The target is an ArnR1-like winged helix-turn-helix domain-containing protein from a Candidatus Aenigmatarchaeota archaeon, or possibly one domain of it. The site spans helical surfaces and neighbouring strands and loops.

Target sequence: MSRIPKESIYILRKLYTWNRIGNKYINVHYVFRAFPKRLRNKKLFKEWVNELVKLELVLLHKNGECISLNKHKLGEIESLIYS

Starting binder, a nanobody: QVQLVESGGGLVQAGGSLRLSCAVSGRVSNILRMGWFRQAPGKEREFVATINWSDGSTLYADSVKGRFTISRDTAKNMVFLQMNSLKIEDTALYYCAVILFAFDDDPGDVSAYTYWGQGTQVTVSS

A model of the two together, with the target as the first chain:
Amino acid sequence: MSRIPKESIYILRKLYTWNRIGNKYINVHYVFRAFPKRLRNKKLFKEWVNELVKLELVLLHKNGECISLNKHKLGEIESLIYS
Amino acid sequence: QVQLVESGGGLVQAGGSLRLSCAVSGRVSNILRMGWFRQAPGKEREFVATINWSDGSTLYADSVKGRFTISRDTAKNMVFLQMNSLKIEDTALYYCAVILFAFDDDPGDVSAYTYWGQGTQVTVSS
Repeated sequence: MSRIPKESIYILRKLYTWNRIGNKYINVHYVFRAFPKRLRNKKLFKEWVNELVKLELVLLHKNGECISLNKHKLGEIESLIYS
Repeated sequence: QVQLVESGGGLVQAGGSLRLSCAVSGRVSNILRMGWFRQAPGKEREFVATINWSDGSTLYADSVKGRFTISRDTAKNMVFLQMNSLKIEDTALYYCAVILFAFDDDPGDVSAYTYWGQGTQVTVSS
């Protein structure tokens, strides 16, 4: 099992706190804008989201414009968030 | 999961041509863009060409304009790179990649691409 970057867990935590699970998606720019200014790096954010998608922890919607948590992976997501 | 498999690489003389192919398989729901990148030994992975999946519009690195052509077959989920007038400096491992995530408009940036192939070697000899 690979460890994911701490900043990627921040994305999971935001989506979890906002109850963006399954078909309850949110536009990705709102998630980006929710980061503290010191963490707002577009290249890194793209890398983090793309990695979470590859791990199937995050789902894409609306032609890749929106994201949500994969409800079938909530156990793993909660483990990462609360670890 | 999504898998990308490149083919068509090989050894070719300077001035020659090669055609690369890339097939996308797996759970592909919505391809936004596909691209080709290359990496020579000791160098960073560099943008070569990209194609918008829905409208077919293209963008090329300056170093390959007029010599390389990217194309797509949306029915087969394939992207191609026709490479003409090959030069020794085109020698590299060539990767195809796919954008599934719509965030900003920088298709030349490696960070925009979600999945990558393993690469196919192109070697140009004098």

Every structure and binding effect here is computed rather than measured. Residues are numbered sequentially along each chain, not by an antibody scheme. Each step edits the working design, meaning the best binder so far.

## Step 1: F101 and A112

Q: In the binder's CDR3 loop, F101 rests against target V28, K46, V49 and L60, while A112 grazes target K46 and N50. Does F101→D with A112→D improve or worsen predicted binding?

A: It worsens it greatly, leaving no reliable pose. Burying a charge among valines and leucine is probably costly, though either edit could be responsible.

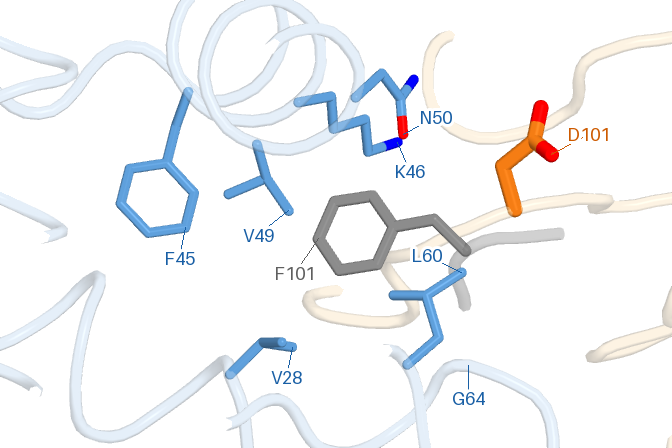
F101→D, old side chain gray and new orange, with target residues including V28, V49 and L60 in blue. Each close-up shows one of several predicted models, with close polar atoms joined by dashes; the discussion ignores those that don't recur across predictions.

## Step 2: F103 and T114

Q: Binder F103 nestles among target V28, H29, F32, K42, F45 and K46, with a backbone hydrogen bond to H29. Also in CDR3, T114 hydrogen-bonds to target N50 and touches V53. What do F103→H and T114→E do to binding?

A: They are predicted to impair it severely. The complex becomes uncertain, perhaps because polar histidine suits that largely hydrophobic pocket poorly.

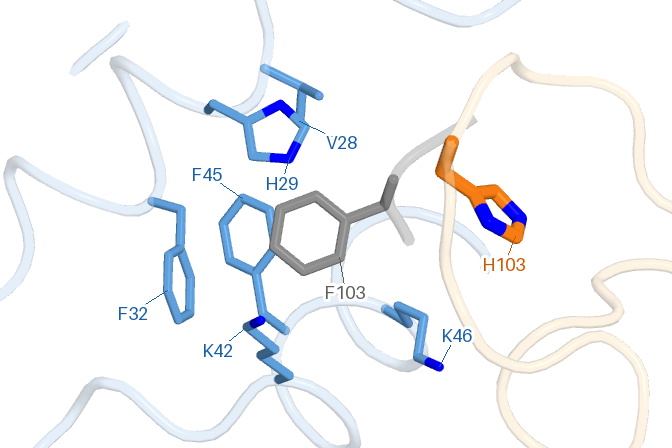
F103→H, overlaid on the earlier pose, among target V28, F32 and F45.

## Step 3: F103 and D109

Q: Binder F103 fills that pocket, and CDR3's D109 touches target K43 and forms a salt bridge with K46. Does the F103→Q, D109→W variant gain or lose affinity?

A: It loses much of its predicted affinity and cannot be placed confidently. Removing the pocket's aromatic ring is a plausible cause, as is the added bulk at 109.

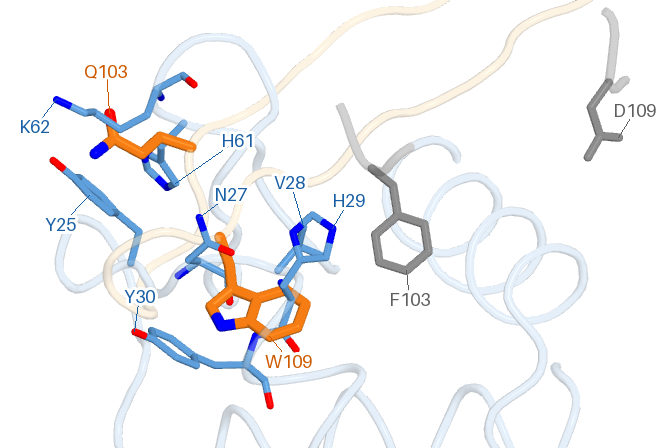
F103→Q and D109→W, overlaid on the earlier pose, with target V28, H29 and Y30.

## Step 4: Y113 and T114

Q: CDR3's Y113 only brushes target N50, the hydrogen-bond partner of binder T114. Does Y113→H with T114→N raise binding?

A: It doesn't; predicted binding falls sharply, with no dependable pose. Asparagine can hydrogen-bond, but may miss the fit of threonine's branched side chain.

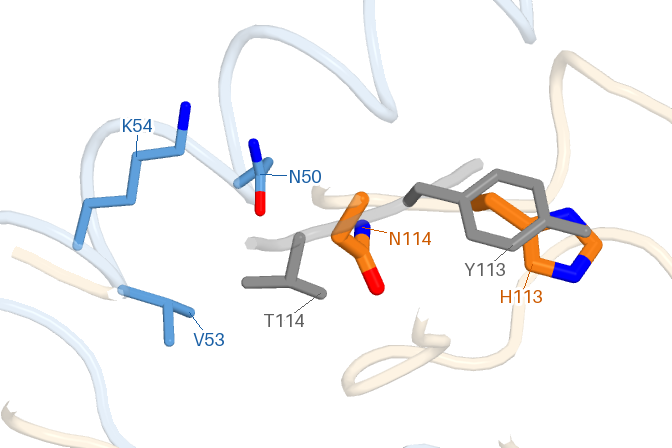
Y113→H and T114→N beside target N50, V53 and K54.

## Step 5: Y113 and Y115

Q: Binder Y113 skims target N50, and Y115, also in CDR3, lies against target K54. With Y113→F and Y115→R, is binding tightened or loosened?

A: Greatly loosened, by the look of the prediction, which offers no trustworthy pose. An aromatic ring can lie along lysine's hydrocarbon stem, whereas arginine may repel its charge.

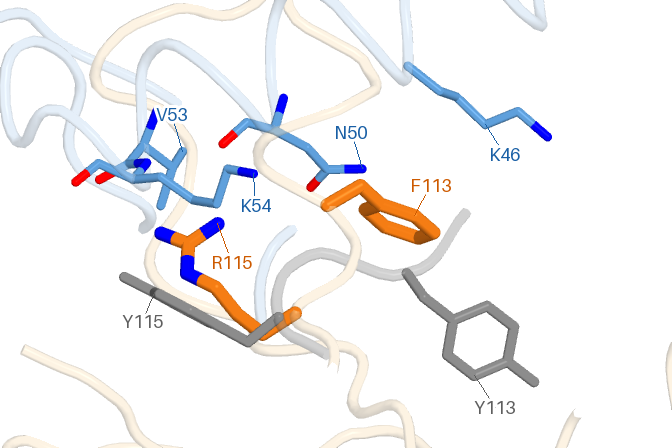
Y113→F and Y115→R, overlaid on the earlier pose, near target N50 and K54.

## Step 6: T114 and Y115

Q: Binder T114 and Y115 together cover target N50, V53 and K54. Do T114→N and Y115→T improve or worsen binding?

A: They worsen predicted binding substantially, and the pose is unresolved. Neither adds charge, so shape and packing probably matter here.

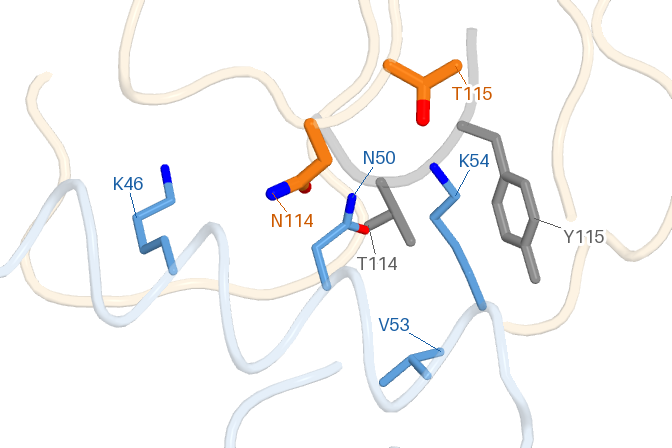
T114→N and Y115→T beside target N50, V53 and K54.

## Step 7: N30 and S111

Q: In CDR1, N30 hydrogen-bonds to target N63. In CDR3, S111 meets target K43 and E47, with a backbone hydrogen bond to N50. What do N30→T and S111→T do to binding?

A: They impair it in the model. Both threonines keep the old contacts, while binder A102 loses its packing against target G64. The contacts offer no clear explanation.

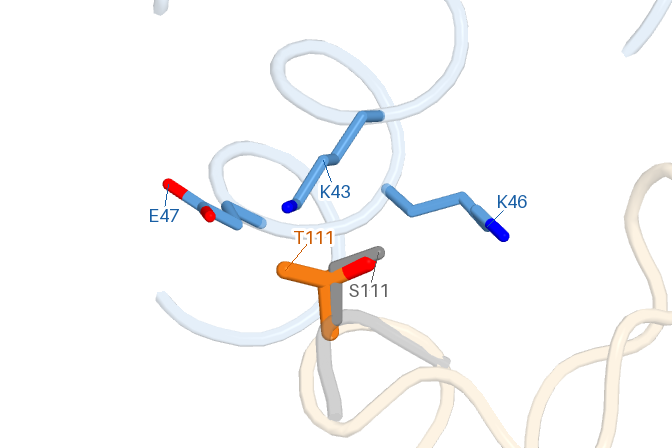
S111→T beside target K43, K46 and E47.

## Step 8: L32 and T114

Q: CDR1's L32 touches target N63, and binder T114 sits against target N50 and V53. Does the L32→T, T114→R variant gain or lose affinity?

A: It is predicted to lose a great deal, and no convincing pose emerges. Arginine may be too long for threonine's place.

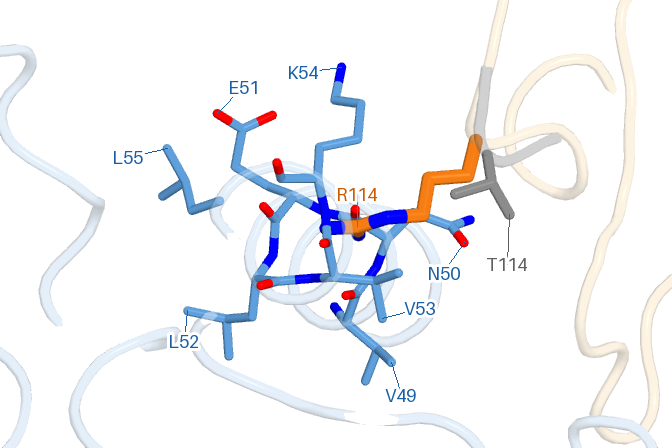
T114→R, overlaid on the earlier pose, near target N50, V53 and K54.

## Step 9: A102 and A112

Q: CDR3's A102 touches target G64 and E65, hydrogen-bonding to G64 backbone to backbone. Binder A112 scarcely reaches target K46 and N50. Does A102→Y with A112→S raise predicted binding?

A: It does, and both edits enter the working design. Y102 keeps the backbone bond and E65 contact, while S112 gains a hydrogen bond to target K46. Elsewhere, binder R27 gains a salt bridge to target E56, and binder N30 loses its bond to target N63. A small hydroxyl reaching lysine plausibly helps, though neither edit is tested alone.

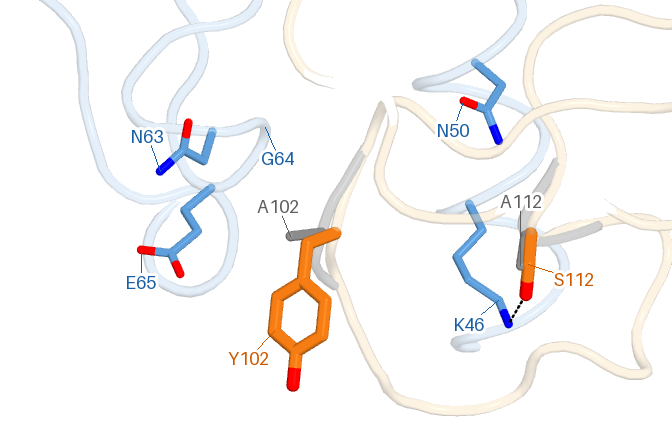
A102→Y and A112→S with target K46, G64 and E65.

## Step 10: S111 and S112

Q: Binder S111 contacts target K43, K46, E47 and N50, and binder S112 bonds to K46. With S111→W and S112→W, is binding tightened or loosened?

A: Markedly loosened, according to the prediction, with no credible pose. Two tryptophans probably crowd this close approach to the helix.

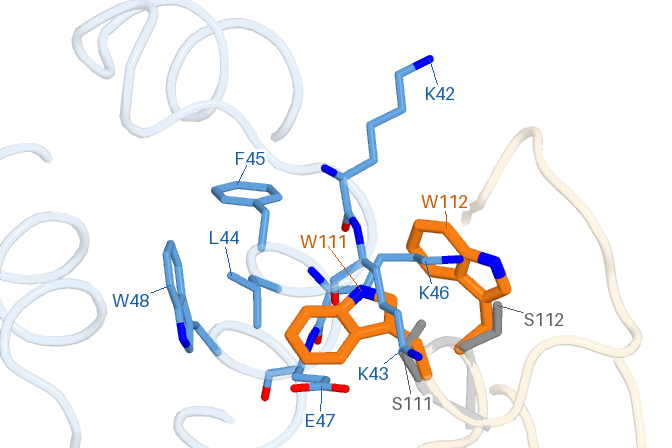
S111→W and S112→W, overlaid on the earlier pose, near target K43, K46 and E47.

## Step 11: F101 and D105

Q: Binder F101 contacts target V28, K46, V49 and L60, while CDR3's D105 has no lasting target partner. Do F101→L and D105→N improve or worsen predicted binding?

A: They improve it, and both are kept. L101 touches target K46, V49 and N50, and N105 remains unengaged. Binder D104 trades packing on target K46 for K42 and gains a backbone hydrogen bond to K46, while binder F103 loses its bond to target H29. Leucine may let the loop resettle while staying hydrophobic, but removing the charge at 105 could also matter.

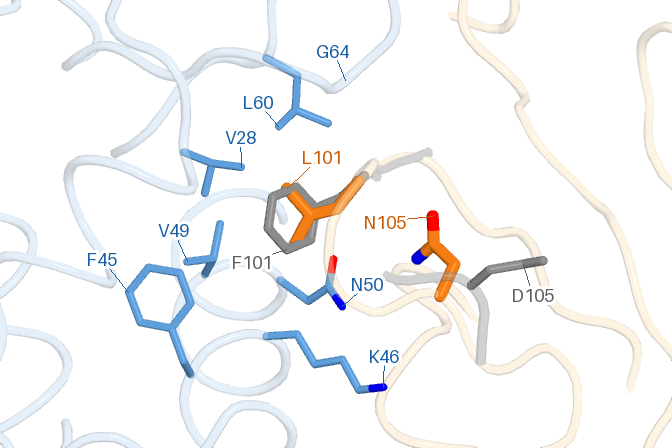
F101→L and D105→N with target K46, V49 and N50.

## Step 12: L101 and Y115

Q: Binder L101 meets target K46, V49 and N50, and binder Y115 leans on target K54. What do L101→Q and Y115→D do to binding?

A: They badly impair modelled binding, leaving the pose in doubt. Both surrender nonpolar surface, which any attraction between aspartate and K54 apparently cannot replace.

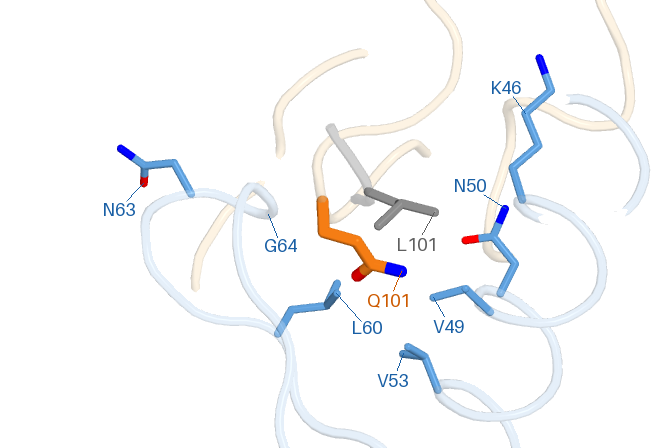
L101→Q, overlaid on the earlier pose, near target K46, V49 and N50.

## Step 13: Y102 and D109

Q: Binder Y102 touches target G64 and E65, with its backbone bonded to G64. Binder D109 touches target K43 and pairs with K46. Does the Y102→N, D109→N variant gain or lose affinity?

A: It gains predicted affinity and becomes the working design. N102 preserves tyrosine's contacts, N109 loses the salt bridge and only grazes K43, and binder D104 regains packing on K46. The ring and that bridge seem dispensable, though the contacts don't clearly explain the gain.

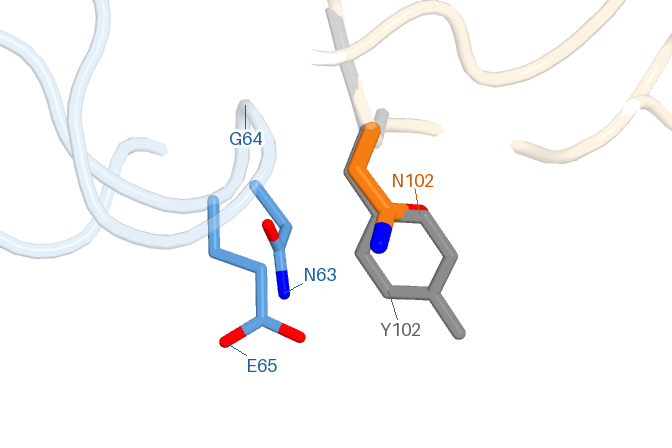
Y102→N beside target N63, G64 and E65.

## Step 14: F103 and D104

Q: Binder F103 occupies the pocket around target F32 and F45. Its neighbour D104 touches target K42 and K46, holding K46 by a salt bridge and a backbone hydrogen bond. Does F103→W with D104→G raise binding?

A: It doesn't; it lowers predicted binding. W103 keeps the pocket contacts and adds a hydrogen bond to target H29, but G104 retains only the backbone bond. Losing aspartate's charge and packing may outweigh anything tryptophan offers.

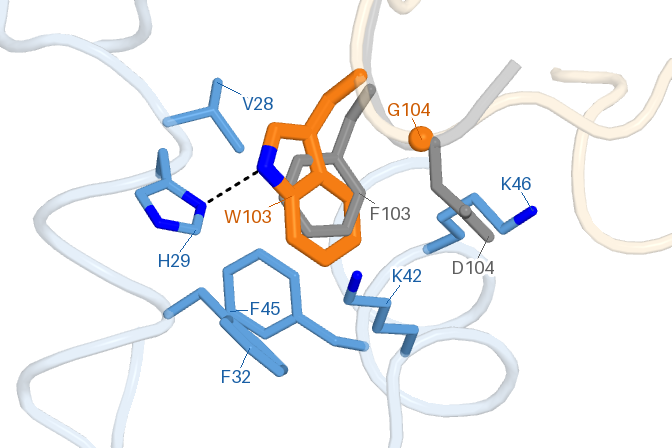
F103→W and D104→G with target H29, F32, K42 and K46.

## Step 15: L32 and S112

Q: Binder L32 now only brushes target N63, and binder S112 hydrogen-bonds to target K46. With L32→R and S112→H, is binding tightened or loosened?

A: Much loosened, in the model. R32 settles against N63 and binder L100 against target L60, but H112 touches K46 without the hydrogen bond. Extra contact may not compensate for losing serine's compact, polar fit.

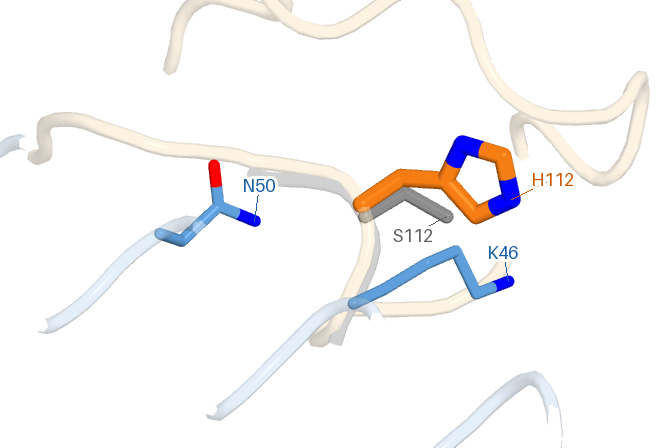
S112→H beside target K46 and N50.

## Step 16: F103 and S112

Q: Binder F103 sits in the target's hydrophobic pocket, and S112 bonds to target K46. Do F103→H and S112→E improve or worsen binding?

A: They worsen it drastically in the prediction, and no reliable pose remains. Glutamate could attract lysine, but may be too long here or unable to offset histidine in the pocket.

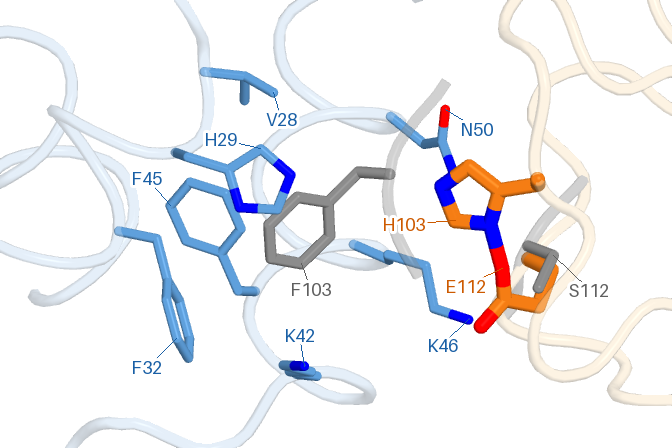
F103→H and S112→E, overlaid on the earlier pose, with target F32, F45 and K46.

## Step 17: N30 and L100

Q: Binder N30 again hydrogen-bonds to target N63, while CDR3's L100 skims target L60, N63 and G64. What do N30→R and L100→V do to binding?

A: They leave predicted binding about unchanged, and neither is kept. R30 maintains the N63 contacts, V100 rests on L60, and binder Q1 loses a backbone hydrogen bond to target E56. These small shifts may cancel.

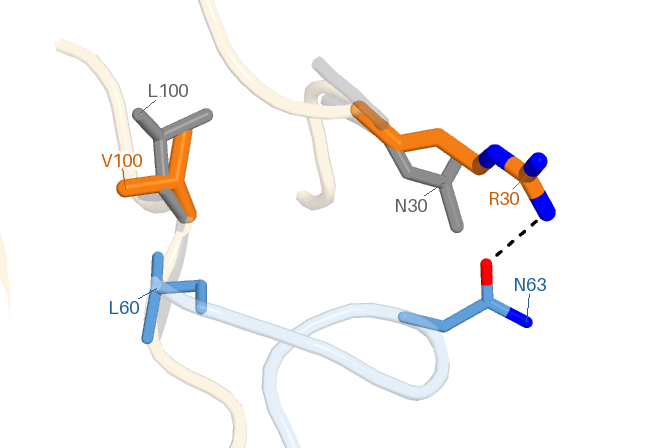
N30→R and L100→V beside target L60 and N63.

## What this target wants

The best design comes from step 13. It carries F101→L, A102→N, D105→N, D109→N and A112→S, and is predicted to bind far better than the start, with a confidently modelled interface.

Final sequence: QVQLVESGGGLVQAGGSLRLSCAVSGRVSNILRMGWFRQAPGKEREFVATINWSDGSTLYADSVKGRFTISRDTAKNMVFLQMNSLKIEDTALYYCAVILLNFDNDPGNVSSYTYWGQGTQVTVSS

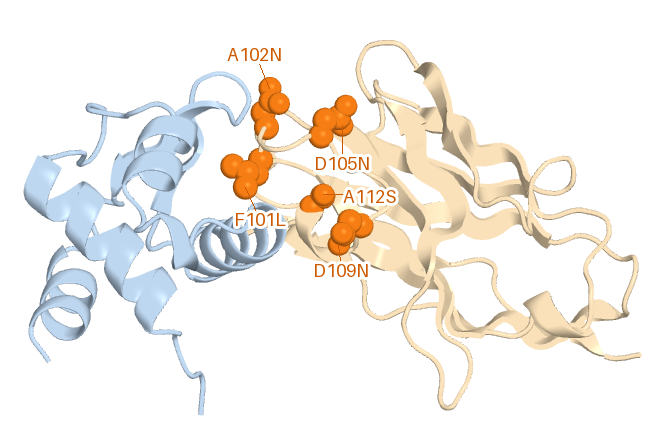
The final complex, target pale blue and binder pale orange, with side chains that differ from the start as orange spheres.

The predictions favor an interface carried by CDR3, although paired edits make each position's preference an inference. They favor hydrophobic leucine at binder 101 against target V49, and phenylalanine at 103 in the pocket lined by target V28, F32 and F45. Binder 102 bonds to target G64 through its backbone and accepts varied side chains.

Around target K46, they favor aspartate at binder 104 and a small hydrogen-bonding serine at 112, while 105 and 109 can be neutral. Along the same helical face, they favor keeping binder S111 beside target K43 and E47, T114 on target N50 and V53, and aromatic Y115 on target K54.

They disfavor polar replacements at binder 101 or 103, glycine at 104, added bulk at 111, large or acidic residues at 112, and every replacement tried at 114 and 115.